# Reshaping a nanobody against an ASCH domain protein

The target is an ASCH domain-containing protein from Eubacterium: MKAISIHQPWANYVVLGLKQYETRSWHTKIRGRVAIHAAKIKNLEYEEGMALGAIIGTVEITDCFPVELLRNSLSKDEIKRGDFSDGRYAWELKHPVYFEKPILLRGYQGFWNLDDNLLKQIEKQSGAC

The starting nanobody is: QVQLVESVGGLVQPGDSLRLSCAASGPIFRRLTIAWFRQVPGKEREFVSHITSGGRTNYADSVEGRFTISRDSAKRTVYLQMNTLAPEDTAAYYCAAALLVRTSSGFEYFILSWGQGTLVTVSS

Predicted structure:
């Protein structure tokens, strides 16, 4: 299982099922379940209950589209919760899992690998393999 | 998914009290800010009060000293005690589950869910 970083509060939207597309400037062929790492935006002050610097859940990447194919069919809330500018790619997200206990770790750019201890902790909270 | 259910509002006289409740379901209730907003027909929805996951409260100037927000984590419920009600408090009251970020200009509310709204009428 790979992980990817998303800035809060959008990481919470993903794992709670309120954001169905993650947009990036790059296409991905990655499919299947990925861990969502919550990152802070520098110089913002977040409420004490918001998890930061942590894996907060998992979601399934099911497809990847150019945003131009999607944006006219998306809800206003989806558009507000992402960057759907031309030339970007929307990664379709399904079956979100929210973790009761965040798993603290430093994040990285793009997709990265999780060690066996982290994978065991993720499985314990999600039943994901 | 966070689902919110407000209590039934009511028709009251000026000076009366009324208590609203907002029951939340979902796995993340304990980590959310719950806020109350109100809306008079033909006007924009306005902030009333919020309570953070840590129990810190904030009030609009128009209700401070009269309204009290509180949280019962065991019941997954937030209450708005409204005292000394006046005709200008007549509105539809909405609870909201939100993620809260503090900026230099105040608070930003990232709404996850709204309640259905409940009508409070204070007779003139």

Every structure and binding effect here is computed rather than measured. Numbering runs sequentially along each chain, without an antibody scheme.

The target site combines a largely hydrophobic patch (Pro9, Asn12, Tyr13, Leu16, Leu18), an acidic loop from Leu44 to Met50, and Arg81 and Tyr98. The nanobody reaches it with all three CDRs. Each step makes replacements in the reference, the best nanobody so far.

## Step 1: p.Arg31Leu/p.Leu99Phe/p.Thr103Asp

Binder Arg31 hydrogen-bonds to target Tyr98, Leu99 rests against target Pro9, Asn12 and Met50, and Thr103 has no lasting contact. On this prediction, the replacements would make binding weaker. No reliable pose emerges to show which is responsible, and the reference stays.

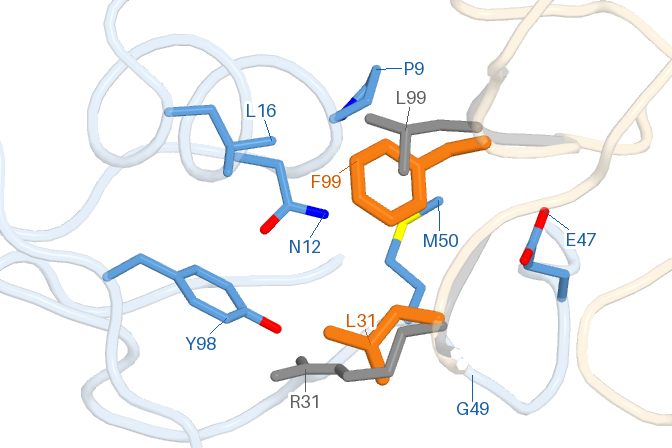
Binder p.Arg31Leu/p.Leu99Phe is overlaid on the earlier pose, with old side chains gray, new ones orange and target residues, including Pro9 and Tyr98, blue. Dashes in these pictures mark polar contacts in a single prediction; the description keeps to bonds found in a majority of the models.

## Step 2: p.Pro27Ile/p.Arg31Gln/p.Ile111Met

Binder Pro27 and Arg31 both touch target Tyr98, while Ile111 hydrogen-bonds through its backbone to target Arg81. With these replacements, the predicted association seems to deteriorate. The variant cannot be placed with confidence, though disturbed packing around target Tyr98 is one possible cause.

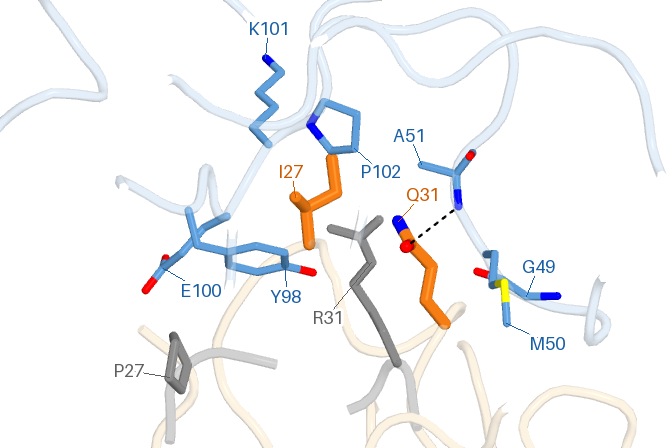
Binder p.Pro27Ile/p.Arg31Gln is shown with target Gly49, Tyr98 and Glu100.

## Step 3: p.Arg30Asn/p.Leu99Phe/p.Leu112Ile

Binder Arg30 has no steady partner, Leu99 touches target Pro9, Asn12 and Met50, and Leu112 lies against target Tyr13 and Leu18. As modelled, this variant may well bind more tightly than the reference, and all three replacements are carried forward.

Binder Phe99 keeps the leucine's partners and adds target Tyr13 and Leu16, suggesting that the ring fills the hydrophobic patch better. Binder Ile112 retains only target Leu18, and Asn30 stays free. The gain belongs to the combination, since no replacement is tested alone.

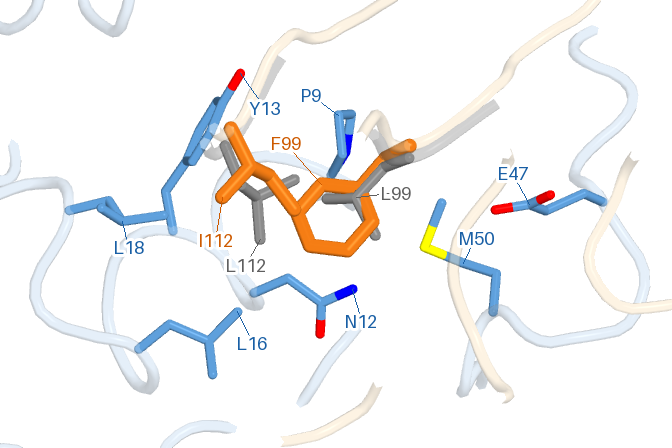
Binder p.Leu99Phe/p.Leu112Ile is shown with target Pro9, Tyr13, Leu16 and Leu18.

## Step 4: p.Arg31Tyr/p.Phe99His/p.Arg102Lys

Binder Arg31 now touches target Gly49 and hydrogen-bonds to target Tyr98 and Glu100. Binder Phe99 occupies the hydrophobic patch, and Arg102 pairs backbones with target Glu45. Binding is evaluated for the set, which is predicted to hurt it badly. There is no dependable pose, but polar histidine may suit the patch poorly.

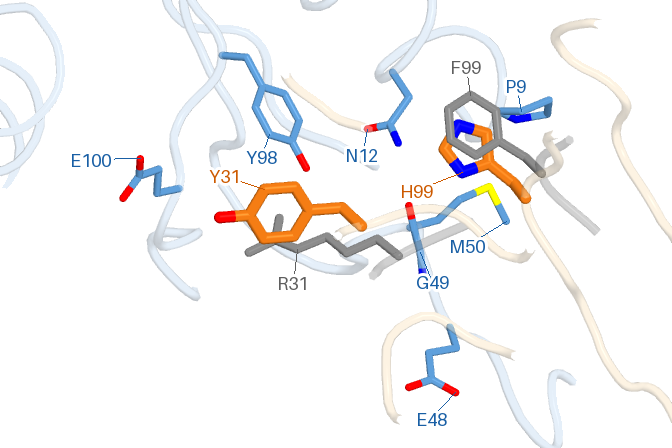
Binder p.Arg31Tyr/p.Phe99His appears with target Pro9, Met50 and Tyr98.

## Step 5: p.Arg31Thr/p.Leu100Tyr/p.Phe110Ile

Binder Arg31 contacts target Gly49, Tyr98 and Glu100, Leu100 pairs backbones with target Glu47, and Phe110 covers target Pro9, Trp10 and Tyr13. The prediction marks this variant as strongly affinity-lowering. Its placement is uncertain; losing the aromatic surface of binder Phe110 may contribute.

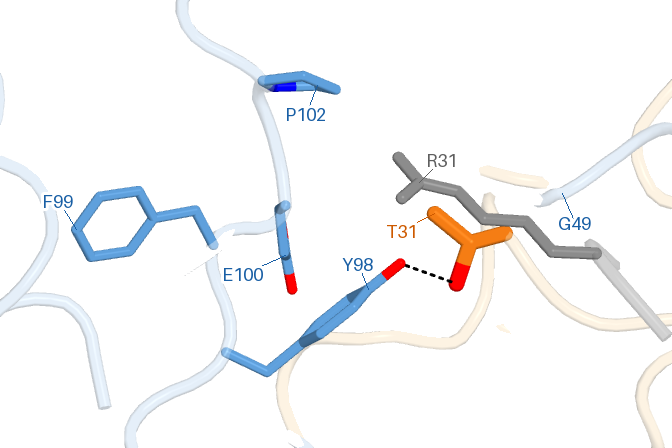
Binder p.Arg31Thr appears with target Gly49, Tyr98 and Glu100.

## Step 6: p.Ile28Ser/p.Thr52Pro/p.Arg56Gln

Binder Ile28 leans on target Leu16 and Tyr98, Thr52 grazes target Glu47 and Glu48, and Arg56 forms a salt bridge with target Glu48. If you make these replacements, predicted binding goes down sharply. No trustworthy pose results. The set removes a hydrophobic side chain and a complementary charge, and proline could distort CDR2.

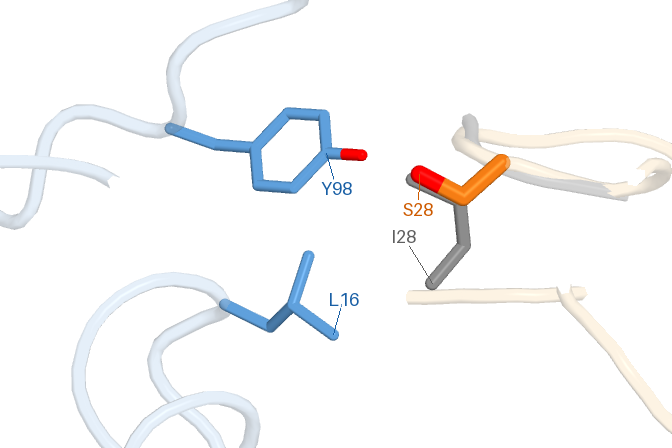
Binder p.Ile28Ser is overlaid on the earlier pose beside target Leu16 and Tyr98.

## Step 7: p.Ser53Leu/p.Leu100Asp/p.Arg102Ile

Binder Ser53, Leu100 and Arg102 hydrogen-bond to the backbone of target Gly49, Glu47 and Glu45, respectively. On this prediction, the replacements would make binding much weaker. The contacts are unresolved, but adding an acid and removing a base beside an acidic loop plausibly causes repulsion.

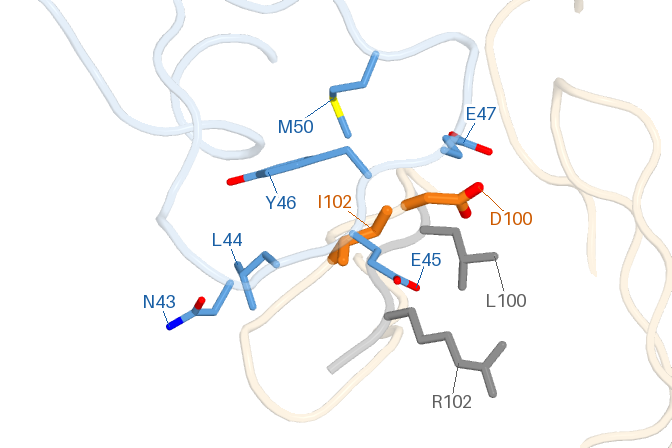
Binder p.Leu100Asp/p.Arg102Ile is overlaid on the earlier pose beside target Glu45, Tyr46 and Glu47.

## Step 8: p.Val101Asn/p.Ile111Arg

Binder Val101 sits against target Leu44 and Tyr46, and the Ile111 backbone hydrogen-bonds to target Tyr13 and Arg81. With this pair, the modelled association seems to deteriorate severely, leaving no clear pose. Asparagine may be too polar for its neighbours, and the new arginine may repel target Arg81.

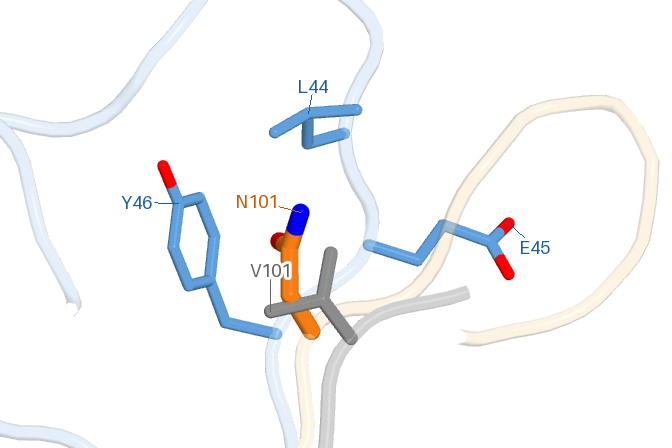
Binder p.Val101Asn is overlaid on the earlier pose beside target Leu44 and Tyr46.

## Step 9: p.Arg31Val/p.Ile111Thr

Binder Arg31 hydrogen-bonds to target Tyr98 and Glu100, and Ile111 to target Tyr13 and Arg81. As modelled, this variant may well bind less tightly than the reference.

Binder Val31 meets target Gly49 and Tyr98, while Thr111 only brushes target Arg81. The pose shifts, gaining contacts along the acidic loop but separating binder Ile28, Thr33 and Phe99 from target Tyr98, Glu47 and Pro9, respectively. Those losses may outweigh the gains.

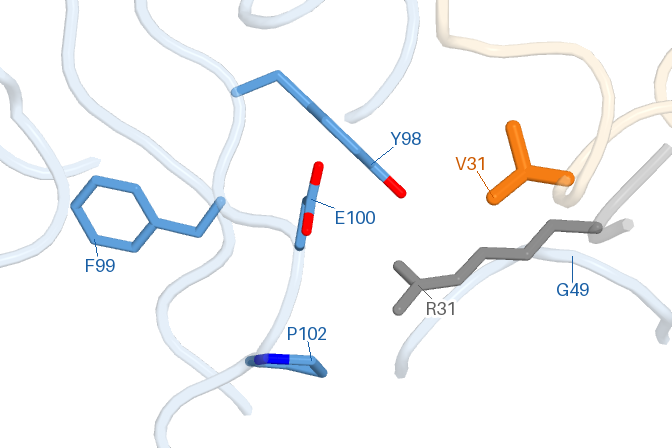
Binder p.Arg31Val is shown with target Gly49, Tyr98 and Glu100.

## Step 10: p.Arg31Leu/p.Leu100Met

In the reference, still that of step 3, Arg31 contacts target Gly49, Tyr98 and Glu100, and Leu100 pairs backbones with target Glu47. Binding is evaluated for the pair, which is predicted to help it. Both replacements enter the reference.

Binder Leu31 trades hydrogen bonds for hydrophobic contact with target Leu16 and Tyr98. Binder Met100 keeps the pairing and adds packing and another backbone hydrogen bond to target Glu47. Binder Ser53 also bonds to that glutamate, and Arg102 gains a salt bridge to target Glu45. Either the new hydrophobic contact or the closer hold on the loop could explain the gain. Leu31 was also part of step 1, so a losing set need not rule out its members.

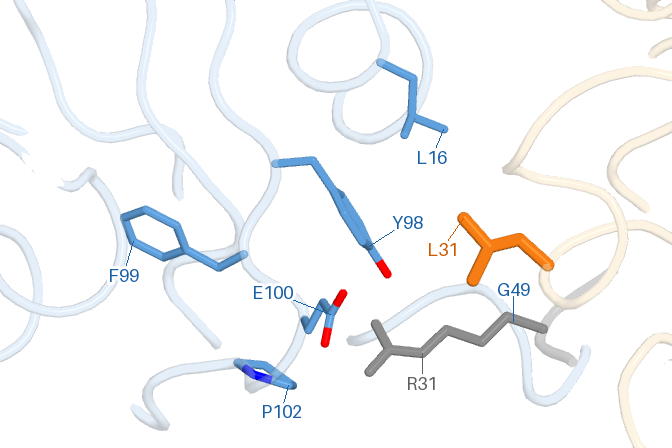
Binder p.Arg31Leu is shown with target Leu16, Gly49 and Tyr98.

## Step 11: p.Ile28Thr/p.Ser53Ile/p.Arg56Ile

Binder Ile28 touches target Leu16, Ser53 hydrogen-bonds to target Glu47 and Gly49, and Arg56 pairs its charge with target Glu48. The prediction marks this variant as strongly affinity-lowering. No pose is convincing, but isoleucine side chains offer neither hydrogen bonds nor charge, which probably leaves CDR2 mismatched to the acidic loop.

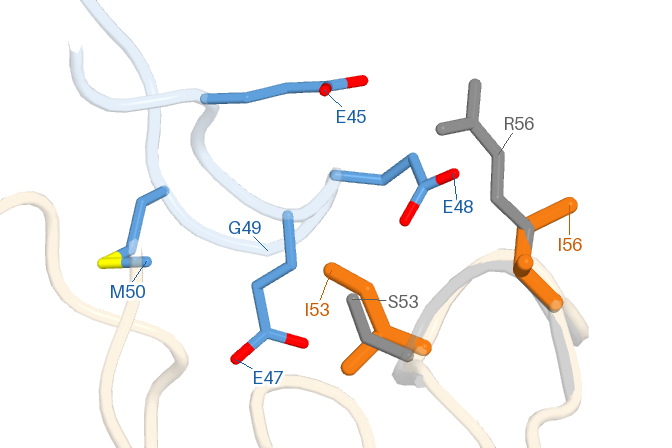
Binder p.Ser53Ile/p.Arg56Ile is overlaid on the earlier pose beside target Glu47, Glu48 and Gly49.

## Step 12: p.Arg102Leu/p.Ile111Val/p.Ile112Val

Binder Arg102 holds target Glu45 through backbone pairing, packing and a salt bridge. Binder Ile111 grazes target Tyr13, and Ile112 touches target Leu18. If you make these replacements, predicted binding goes down steeply.

Binder Leu102 keeps the pairing and packing but loses the salt bridge, and Ser53 loses its bonds to the acidic loop. Both valines retain the earlier contacts, so the missing polar interactions are the likelier cause.

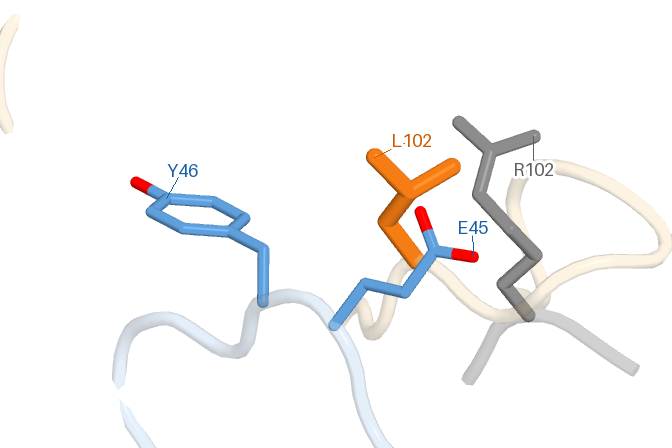
Binder p.Arg102Leu appears with target Glu45 and Tyr46.

## Step 13: p.Phe99Tyr/p.Phe110Ile

Binder Phe99 nestles among target Pro9, Asn12, Tyr13 and Met50, and Phe110 meets target Pro9 and Trp10. On this prediction, the pair would make binding much weaker. Without a reliable pose, a poorly accommodated hydroxyl and a lost ring are both candidates. Ile110 also featured in the large loss of step 5.

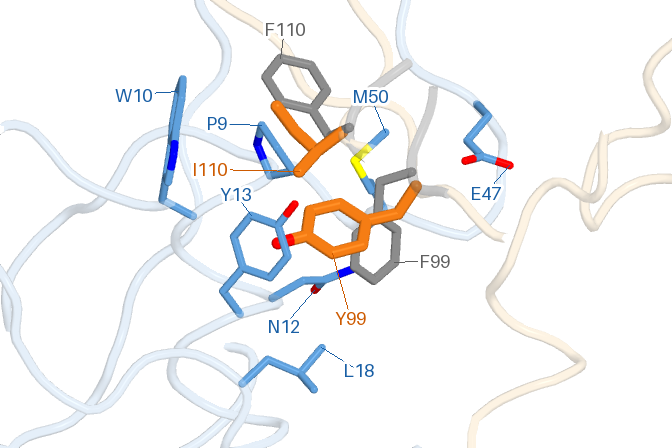
Binder p.Phe99Tyr/p.Phe110Ile is overlaid on the earlier pose beside target Pro9, Trp10 and Tyr13.

## Step 14: p.Leu32Tyr/p.Thr33Asn/p.Met100Leu

All three binder residues meet target Glu47: Leu32 lightly, Thr33 by a hydrogen bond, and Met100 through backbone bonds and packing. With these replacements, the predicted association seems to deteriorate greatly, and the pose is unsettled. Earlier references carried Leu100, so suspicion falls more on the bulkier CDR1 residues.

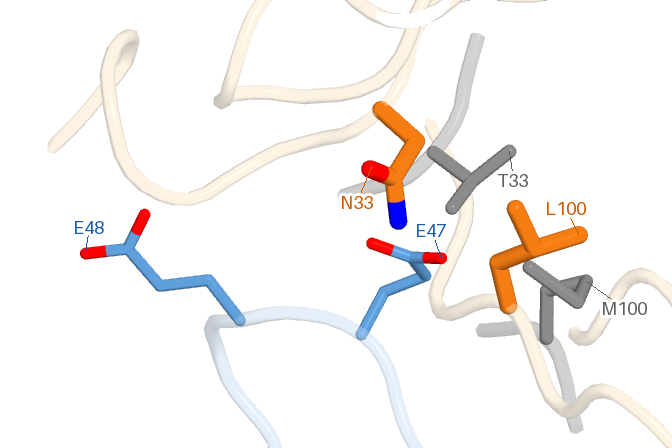
Binder p.Thr33Asn/p.Met100Leu appears with target Glu47 and Glu48.

## Step 15: p.Met100Leu/p.Val101Ala/p.Glu108Leu

Binder Met100 engages target Glu47, Val101 touches target Leu44 and Tyr46, and Glu108 has no lasting contact. As modelled, this variant may well bind more tightly than the reference, which it replaces.

Binder Leu100 still pairs with target Glu47, Ala101 keeps target Tyr46, and Leu108 takes over target Leu44. Target Glu47 loses its bonds to binder Thr33 and Ser53 but gains a salt bridge to binder Arg56. Exchanging an acid for a hydrophobic contact near the acidic loop plausibly helps, though that effect is not isolated.

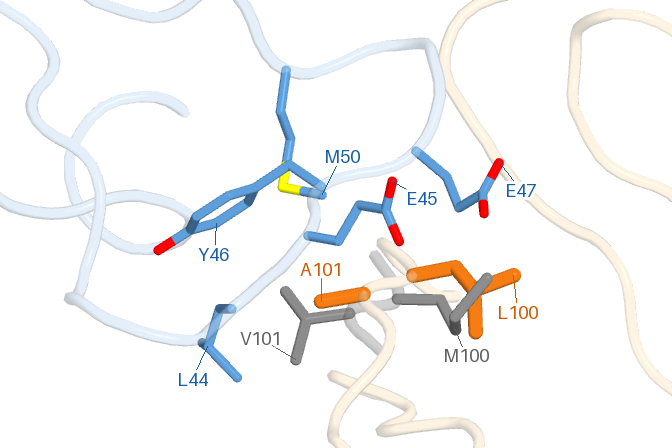
Binder p.Met100Leu/p.Val101Ala is shown with target Leu44, Tyr46 and Glu47.

## The resulting nanobody

The best design carries p.Arg30Asn/p.Arg31Leu/p.Leu99Phe/p.Val101Ala/p.Glu108Leu/p.Leu112Ile, with position 100 back at leucine. It is predicted to bind far better than the starting nanobody, in a confidently modelled pose.

Its sequence is: QVQLVESVGGLVQPGDSLRLSCAASGPIFNLLTIAWFRQVPGKEREFVSHITSGGRTNYADSVEGRFTISRDSAKRTVYLQMNTLAPEDTAAYYCAAAFLARTSSGFLYFIISWGQGTLVTVSS

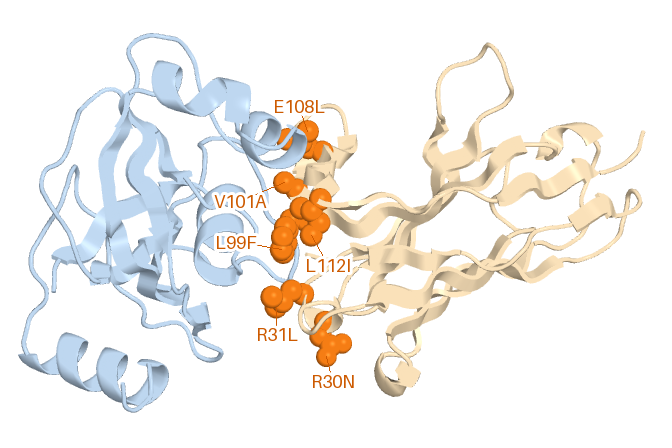
The whole complex shows the target in pale blue and the binder in pale orange, with side chains that differ from the start as orange spheres.

## What this target wants from a binder

The predictions favor hydrophobic coverage of the target's nonpolar surfaces. Binder Phe99 and Phe110 gather around target Pro9, Ile28 and Leu31 cover the region of target Leu16 and Tyr98, Ile112 meets target Tyr13 and Leu18, and Leu108 reaches target Leu44.

Along the acidic loop, they favor backbone pairing from binder positions 100 and 102, a small nonpolar residue between them, and arginines at 56 and 102 to complement target Glu45, Glu47 and Glu48.

Because replacements come in groups, the cautions are tentative. The predictions disfavor sets that remove those arginines, add an acid at binder position 100, put polar groups at 28, 99 or 101, enlarge 32, 33 or 53, or take the ring from 110.